# Fitting a nanobody to a Streptomyces 4'-phosphopantetheinyl transferase

A surface that mixes greasy and charged groups poses a double problem: a binder must cover the hydrophobic side chains while giving any buried polar group a partner to replace water. This site, on a 4'-phosphopantetheinyl transferase family protein from an unclassified Streptomyces, set valines and aromatic rings beside hydroxyl groups and glutamates.

Target sequence: ARLRHFGPLVFVPARDPGPRRGPPPGRPAVRGAAVHFSLSHSGDLVLLGLAARPLGVDVEARPAVSVADTVAGSLHPAEGGELAALPPEERPAAFARCWARKEAYLKGTGAGLAGGVARTYVGTGPAPASVPGWSLADVPVPPGFAAAVAVSVPPPLPRPE

Starting nanobody: EVQLVESGGGLVQAGGSLRLSCAASGSISDVMFWGWYRQAPGKQRVVVASISKYGDAIYSNSVKGRFTISRDNAKNTVYLQMNSLKPEDTAVYYCWLLDDDGIEYWGQGTQVTVSS

Structure prediction before any mutation:
């Protein structure tokens, strides 16, 4: 493969910045570079994500209208319904958004598709749905593509007494 | 360029079985979906079954429970096991592949004929 058009880079620092980064008495701490990465490419685009926690990224080209209809059954039933409610010319973009979100999530988890991971509702609309345990966001890319990033979210802190 | 070559078609009595194979050759990008369409005489080409790169299979209602799609990644091959064949399954069956660049590839077609 050769270097292709580089889309937006999703970058998340590997370190916790710490409350003392400003104060003069302490030395700045360099936090470990336990860096997770995920790579995706489509056409001339390459998407590289870096994060301090497990992540996945994905970029997808929009398919033809007939293809979007053919494969809608691979999505969550509500997502299939969303596609069916759109004008046909809008379905490829909505499918690509949805598929990129699912692929990013699945890459981040490392899980197989059986048993509902591919069936997690992520939505086909302008913004991804909430997915427990993960931060899921669309990544801006050139027209004709869709891209997404999923980053693992740490468990909530215990409630104070 | 990807080339798709179907095999396994033929003539079979109603109630019988056939297994179609489709082998991919050439430089293959990641496969998003792989599957089968069919075209009966005088009709539009319609989807029969598809399988995602993750193994999720979808079937048209007319073939659910009778047909099974599977793939063998080591052989770059997709299969369609067709059981309990009916005369209305008579068609040319086309292998279809969608890559992750959104490009579709089609096989040449293989004839399946189910006699009553």
């Amino acid at each position: 493969a050769r270097l292709r058009h580089f889309g937006p880079l999703v970058f998340v620092p590997a370190r916790d910045p710490g409350p003392r980064r400003g104060p003069p008495p302490g030395r700045p701490a360099v936090r470990g570079a336990a860096v997770h990465f995920s790579l995706s490419h489509s056409g001339d685009l390459v998407l590289l994500g870096l994060a301090a926690r497990p992540l996945g990224v994905d970029v997808e080209a929009r398919p033809a209208v007939s293809v979007a209809d053919t494969v809608a059954g691979s999505l969550h039933p509500a997502e299939g319904g969303e596609l069916a409610a759109l004008p046909p010319e809008e379905r490829p973009a909505a499918f690509a958004r949805c598929w990129a979100r699912k692929e990013a999530y699945l890459k981040g988890t490392g899980a197989g598709l059986a048993g509902g991971v591919a069936r997690t509702y992520v939505g086909t609309g302008p913004a991804p749905a909430s997915v427990p345990g993960w931060s899921l966001a669309d990544v801006p890319v050139p027209p004709g593509f869709a891209a997404a990033v999923a980053v693992s979210v740490p468990p909530p802190l215990p409630r104070p007494e | 360029e990807v080339q798709l070559v179907e095999s396994g078609g033929g003539l079979v009595q109603a109630g019988g079985s056939l297994r179609l194979s489709c082998a991919a050759s050439g430089s293959i990008s990641d496969v998003m979906f792989w599957g089968w369409y069919r075209q009966a005489p005088g009709k539009q080409r319609v989807v029969v079954a598809s399988i995602s790169k993750y193994g999720d299979a979808i079937y048209s209602n007319s073939v659910k429970g009778r047909f099974t799609i599977s793939r063998d990644n080591a052989k770059n091959t997709v299969y369609l096991q067709m059981n309990s064949l009916k005369p209305e399954d008579t068609a040319v069956y086309y292998c279809w592949l969608l890559d992750d660049d959104g490009i579709e590839y089609w096989g040449q077609g293989t004839q399946v004929t189910v006699s009553s």

Every structure and binding outcome here was computed rather than measured. Numbering runs sequentially along each chain, without an antibody scheme.

At the start, the binder's Met32 and Phe33, in CDR1, lay against target Trp99, while its Lys53 and Tyr54, in CDR2, engaged target Glu103. CDR3 and framework residues covered target Val67 and Thr70. Each trial modified the best design so far, called the template.

## Trial 1: D101Y

The binder received D101Y, and the predicted outcome for binding was a decline. In CDR3, Asp101 had hydrogen-bonded to target Ser42 and the backbone of Gly43. The variant could not be placed reliably, but a bulky phenol was plausibly a poor substitute for that compact hydrogen-bond acceptor.

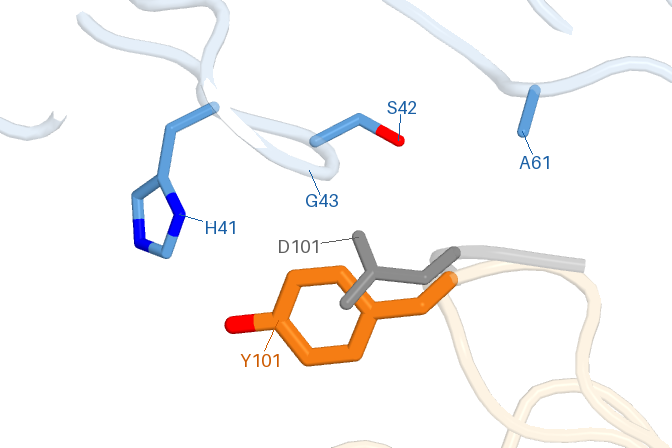
D101Y near target Ser42 and Gly43, with the old side chain gray, the new one orange and target residues blue. Only one of the repeated predictions is pictured each time, with dashes for its possible hydrogen bonds; only those that persist from model to model count as bonds in the text.

## Trial 2: L98E, D100N and D101E

For L98E, D100N and D101E together, binding was expected to fall sharply. Within CDR3, Leu98 had touched target Val67, and both aspartates had hydrogen-bonded to target Ser42, Asp100 through its backbone. Placing a charge beside a valine may have been costly, although no dependable structure emerged and no edit was isolated.

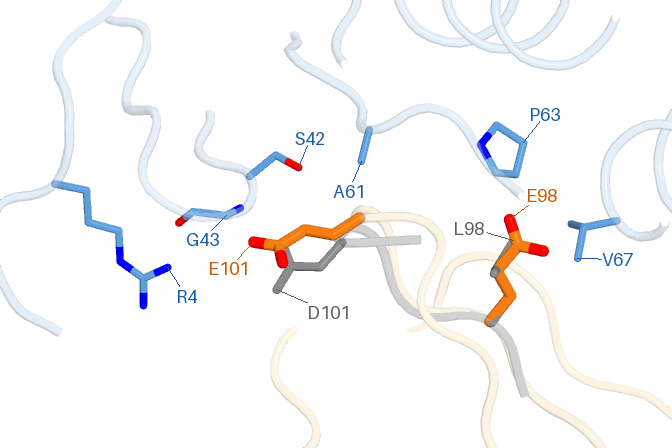
D101E and L98E, overlaid on the template's pose, near target Ser42, Gly43 and Val67.

## Trial 3: F33V

Against the target, F33V made for a worse predicted binder. The binder's Phe33 ring had nestled among target Val71, Ser74, Phe95 and Trp99. Valine was probably too short to span that patch, though its placement remained uncertain. The starting design stayed the template.

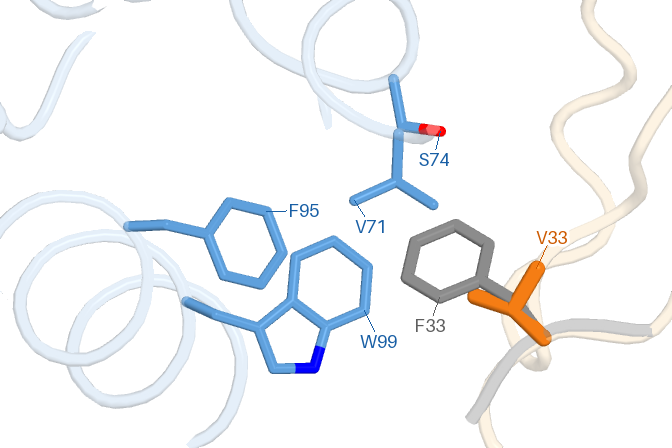
F33V, overlaid on the template's pose, with target Val71, Ser74, Phe95 and Trp99.

## Trial 4: M32K

The edit M32K was made in CDR1, and the predicted outcome was an improvement. Like methionine, Lys32 rested against target Trp99, but it added a salt bridge to target Glu60. Binder Asp56 also gained contact with target Val117. Lysine likely suited this spot because its hydrocarbon stem could lie along the ring while its charged tip reached the acid. M32K entered the template.

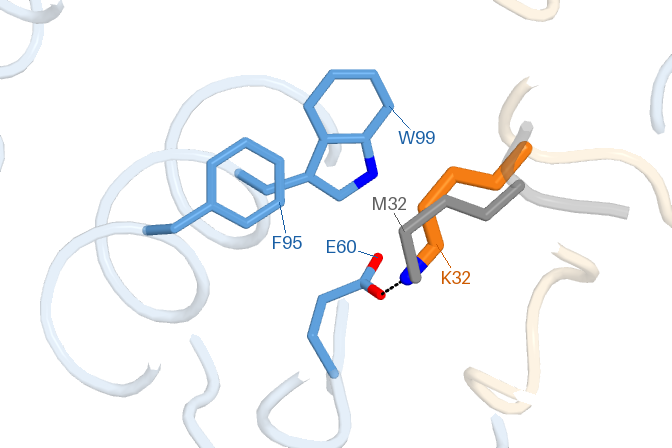
M32K beside target Glu60, Phe95 and Trp99.

## Trial 5: K32L

For K32L, binding was expected to drop steeply. Leucine offered hydrocarbon for target Trp99 but no charge to sustain the bridge to target Glu60. That loss, perhaps compounded by a branched shape, was a reasonable explanation, although the variant had no trustworthy bound structure.

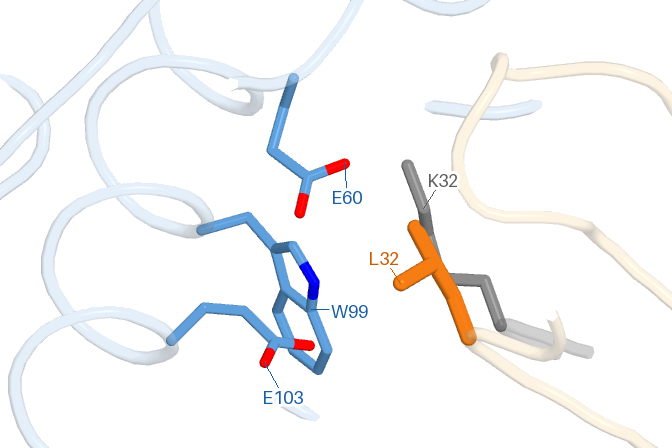
K32L with target Glu60, Trp99 and Glu103.

## Trial 6: S29K, F33W and G55S

Together, S29K, F33W and G55S made for a much weaker predicted binder. The binder's Ser29 and Gly55 had made no lasting target contact, whereas its Phe33 had touched target Val71, Ser74 and Trp99. Tryptophan may have crowded that patch, or losing glycine may have strained CDR2. The geometry was too uncertain to tell.

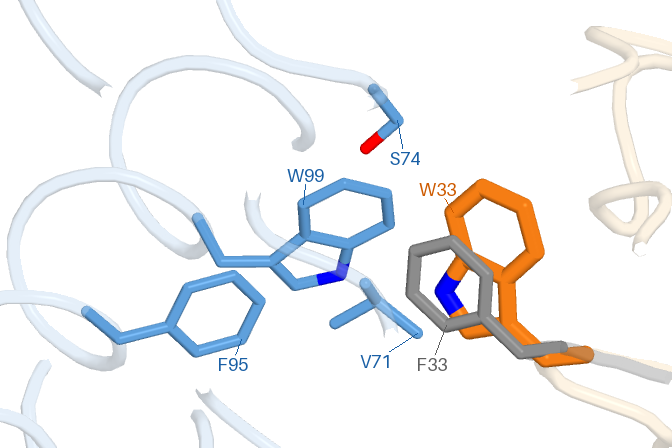
F33W among target Val71, Ser74, Phe95 and Trp99.

## Trial 7: L98V

CDR3 received L98V, and the computed outcome was better binding. Binder residue 98 touched target Val67 both before and after, while binder Phe33 lost its contact with target Ser74. These contacts did not explain the gain. Val98 joined Lys32 in the template.

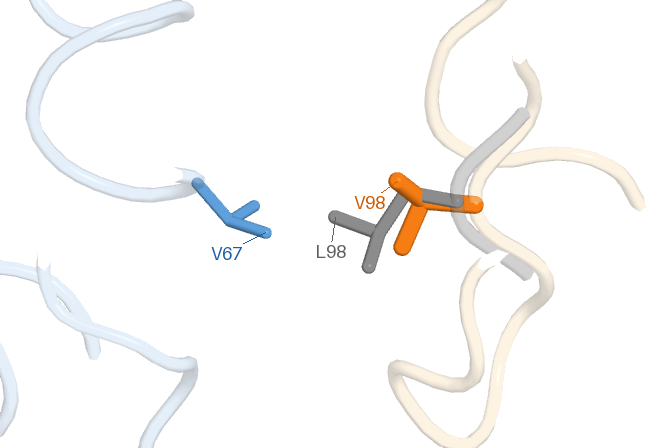
L98V beside target Val67.

## Trial 8: F33Y

For F33Y, modelled binding fell a long way. Binder Tyr33 kept the ring's contacts with target Val71, Phe95 and Trp99 and even reached Val67, while binder Asp56 lost touch with target Ser74. The added hydroxyl showed no hydrogen bond to the target, so it may have shed water in a greasy setting without compensation.

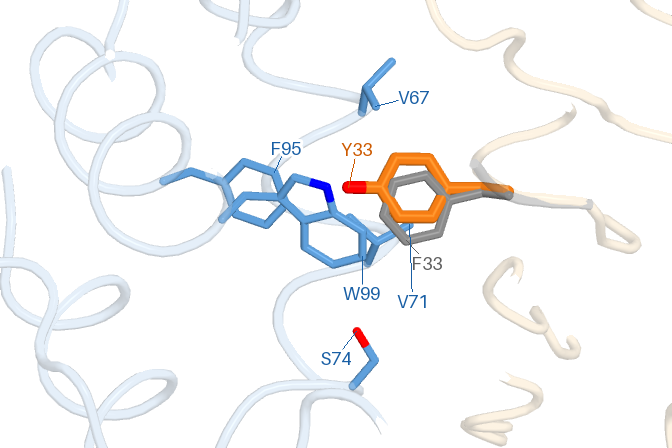
F33Y among target Val67, Val71, Ser74, Phe95 and Trp99.

## Trial 9: S52D, G102A and E104Q

Against the target, S52D, G102A and E104Q made for a far better predicted binder. In CDR2, Ser52 had only grazed target Trp99, whereas Asp52 lay against target Val117 and hydrogen-bonded to its backbone. In CDR3, Ala102 reached target Pro63, where glycine had lacked a stable contact. Gln104 kept glutamate's contact with target Val67 and added hydrogen bonds to target Ser66 and Thr70, plausibly because an amide can donate as well as accept.

The binder also shifted. Its Phe33 gained target Ser74 and Val117, its Tyr37 switched its hydrogen bond to the backbone of target Thr70, and its Asp56 gave up contact with target Ser74 and a bond to the Val117 backbone. No single edit could be credited, and all three entered the template.

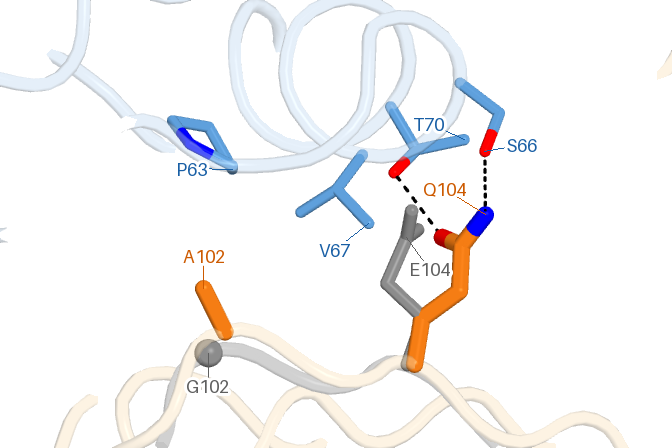
E104Q and G102A, with the old binder overlaid on the new pose, near target Pro63, Ser66, Val67 and Thr70.

## Trial 10: F33L, D52N and Q104M

The edits F33L, D52N and Q104M were made, and the predicted outcome was a large decline. The binder lost its aromatic ring beside target Trp99, its carboxylate near target Val117, and the amide that had bonded to target Ser66 and Thr70. Any of these could have mattered, and the new contacts could not be assigned.

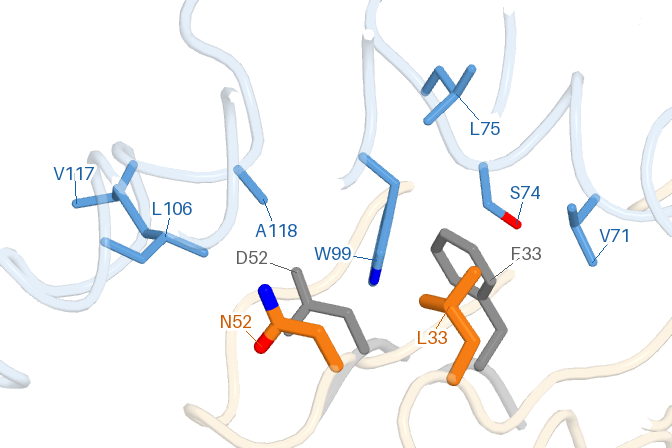
F33L and D52N near target Val71, Ser74, Trp99 and Val117.

## Trial 11: F33W, D56E and I58Y

For F33W, D56E and I58Y, binding was expected to weaken greatly. Binder Phe33 had occupied the hydrophobic patch, while in CDR2 Asp56 had formed a salt bridge with target Arg119 and Ile58 had touched target Ser74 and Ala118. Every replacement was larger, which suggested crowding, but there was no reliable complex to confirm it.

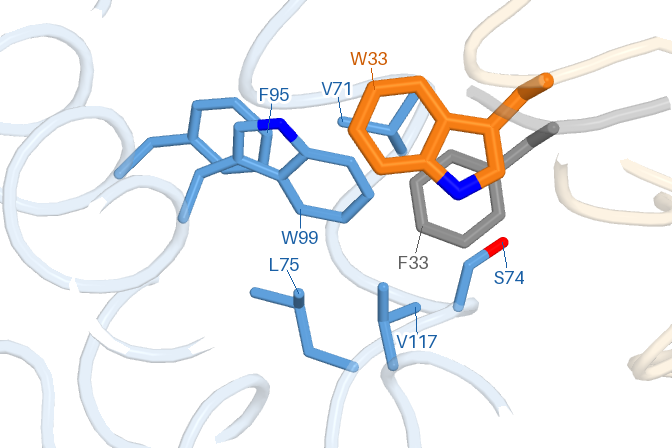
F33W with target Val71, Ser74, Phe95, Trp99 and Val117.

## Trial 12: K32Y

The edit K32Y made for a poorer predicted binder. Tyr32 still met target Trp99, added target Val117, and touched and hydrogen-bonded to target Glu103, but the bridge to Glu60 was gone. The binder's Lys53 and Tyr54 also stopped packing against Glu103, and its Ile58 left target Ala118. The new contacts apparently did not repay the lost charge pair and disturbed neighbours.

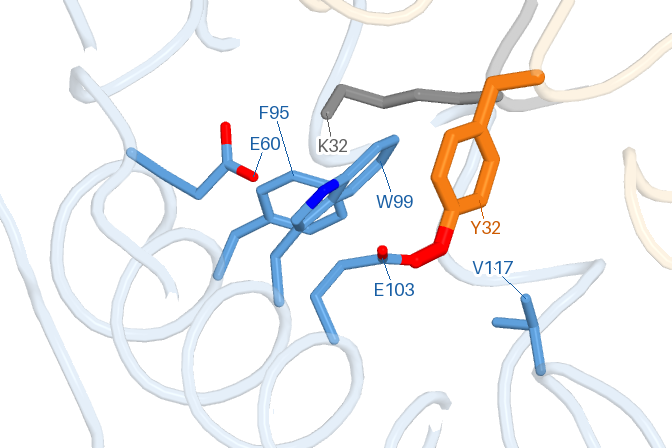
K32Y with target Glu60, Trp99, Glu103 and Val117.

## Trial 13: Y54R, W96H and A102L

The binder received Y54R, W96H and A102L, and the computed outcome was a severe decline. Arg54 replaced tyrosine's hydrogen bond to target Glu103 with a salt bridge and kept target Leu106, but lost Ala111 and Val117. In CDR3, His96 retained target Thr70 but not Val71, and Leu102 touched target Pro63 as alanine had. Binder Ser50 lost its bond to target Ser74, and binder Asp52 let go of Val117. Together, these losses seemed to outweigh the new charge pair.

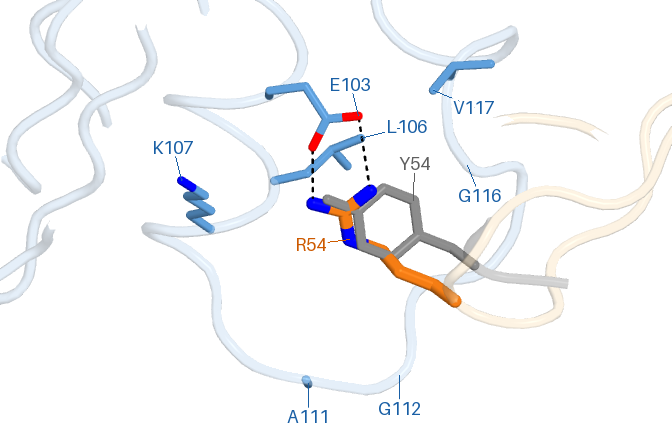
Y54R near target Glu103, Leu106, Ala111 and Val117.

## Trial 14: F33M, S50R and V98T

For F33M, S50R and V98T, predicted binding fell heavily. The binder lost the Phe33 ring, and a long cation replaced the small serine bonded to target Ser74. Its Val98, which had only brushed target Val67 and Val71, became more polar. With three edits and no credible placement, the cause stayed unresolved.

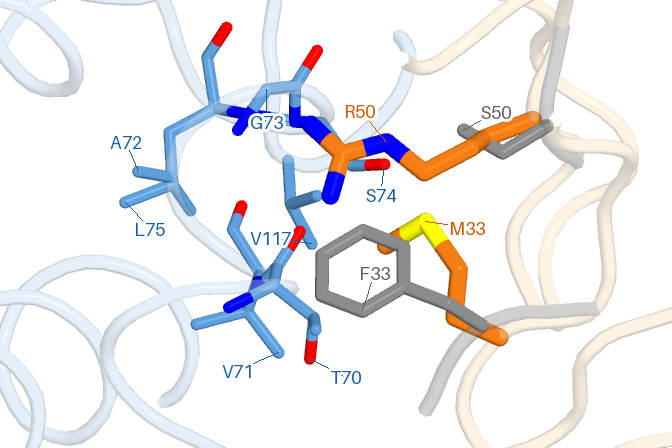
F33M and S50R, overlaid on the template's pose, near target Thr70, Val71, Ser74 and Val117.

## Trial 15: D52E, Y54G and D56T

In combination, D52E, Y54G and D56T made for a far worse predicted binder. These CDR2 edits lengthened the acid bonded to target Val117, deleted the ring against target Glu103 and Leu106, and removed the charge paired with target Arg119. They probably loosened this loop's hold, though the resulting arrangement was unclear.

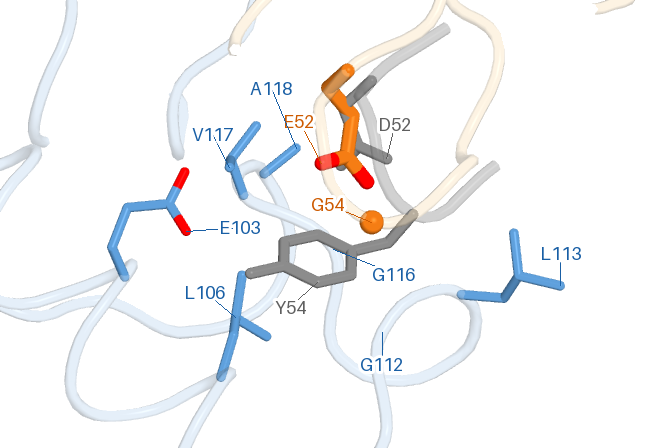
Y54G and D52E near target Glu103, Leu106 and Val117.

## The final design

The best design was the template from trial 9, carrying M32K, S52D, L98V, G102A and E104Q. It was predicted to bind far better than the start, with a confidently modelled interface.

Final sequence: EVQLVESGGGLVQAGGSLRLSCAASGSISDVKFWGWYRQAPGKQRVVVASIDKYGDAIYSNSVKGRFTISRDNAKNTVYLQMNSLKPEDTAVYYCWLVDDDAIQYWGQGTQVTVSS

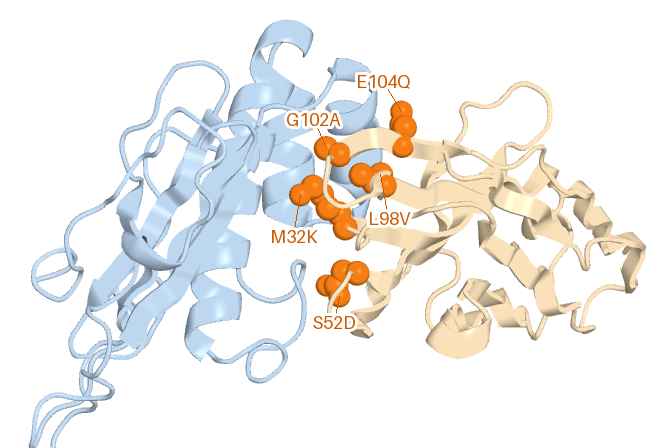
The final complex, with the target pale blue, the binder pale orange and side chains that differ from the start as orange spheres.

## What this target wants from a binder

In CDR1, the predictions favored phenylalanine at binder position 33, against target Val71 and Trp99, and lysine at 32, spanning target Trp99 and Glu60.

In CDR2, the favored design met target Glu103 with Lys53 and Tyr54, target Ser74 with Ser50, and the target's Val117 backbone and Arg119 with short acids at 52 and 56, respectively. In CDR3, it kept Trp96 over target Thr70 and Val71, and valine was preferred to leucine at 98. Alanine at 102 and an amide at 104 were favored as a set with Asp52.

The clearest changes to avoid, by these predictions, were shrinking binder Phe33 to valine, giving it a hydroxyl, and exchanging Lys32 for leucine or tyrosine. Combined edits that stripped aromatic packing or disturbed the short polar side chains of CDR2 were also disfavored, though their individual costs remained unknown.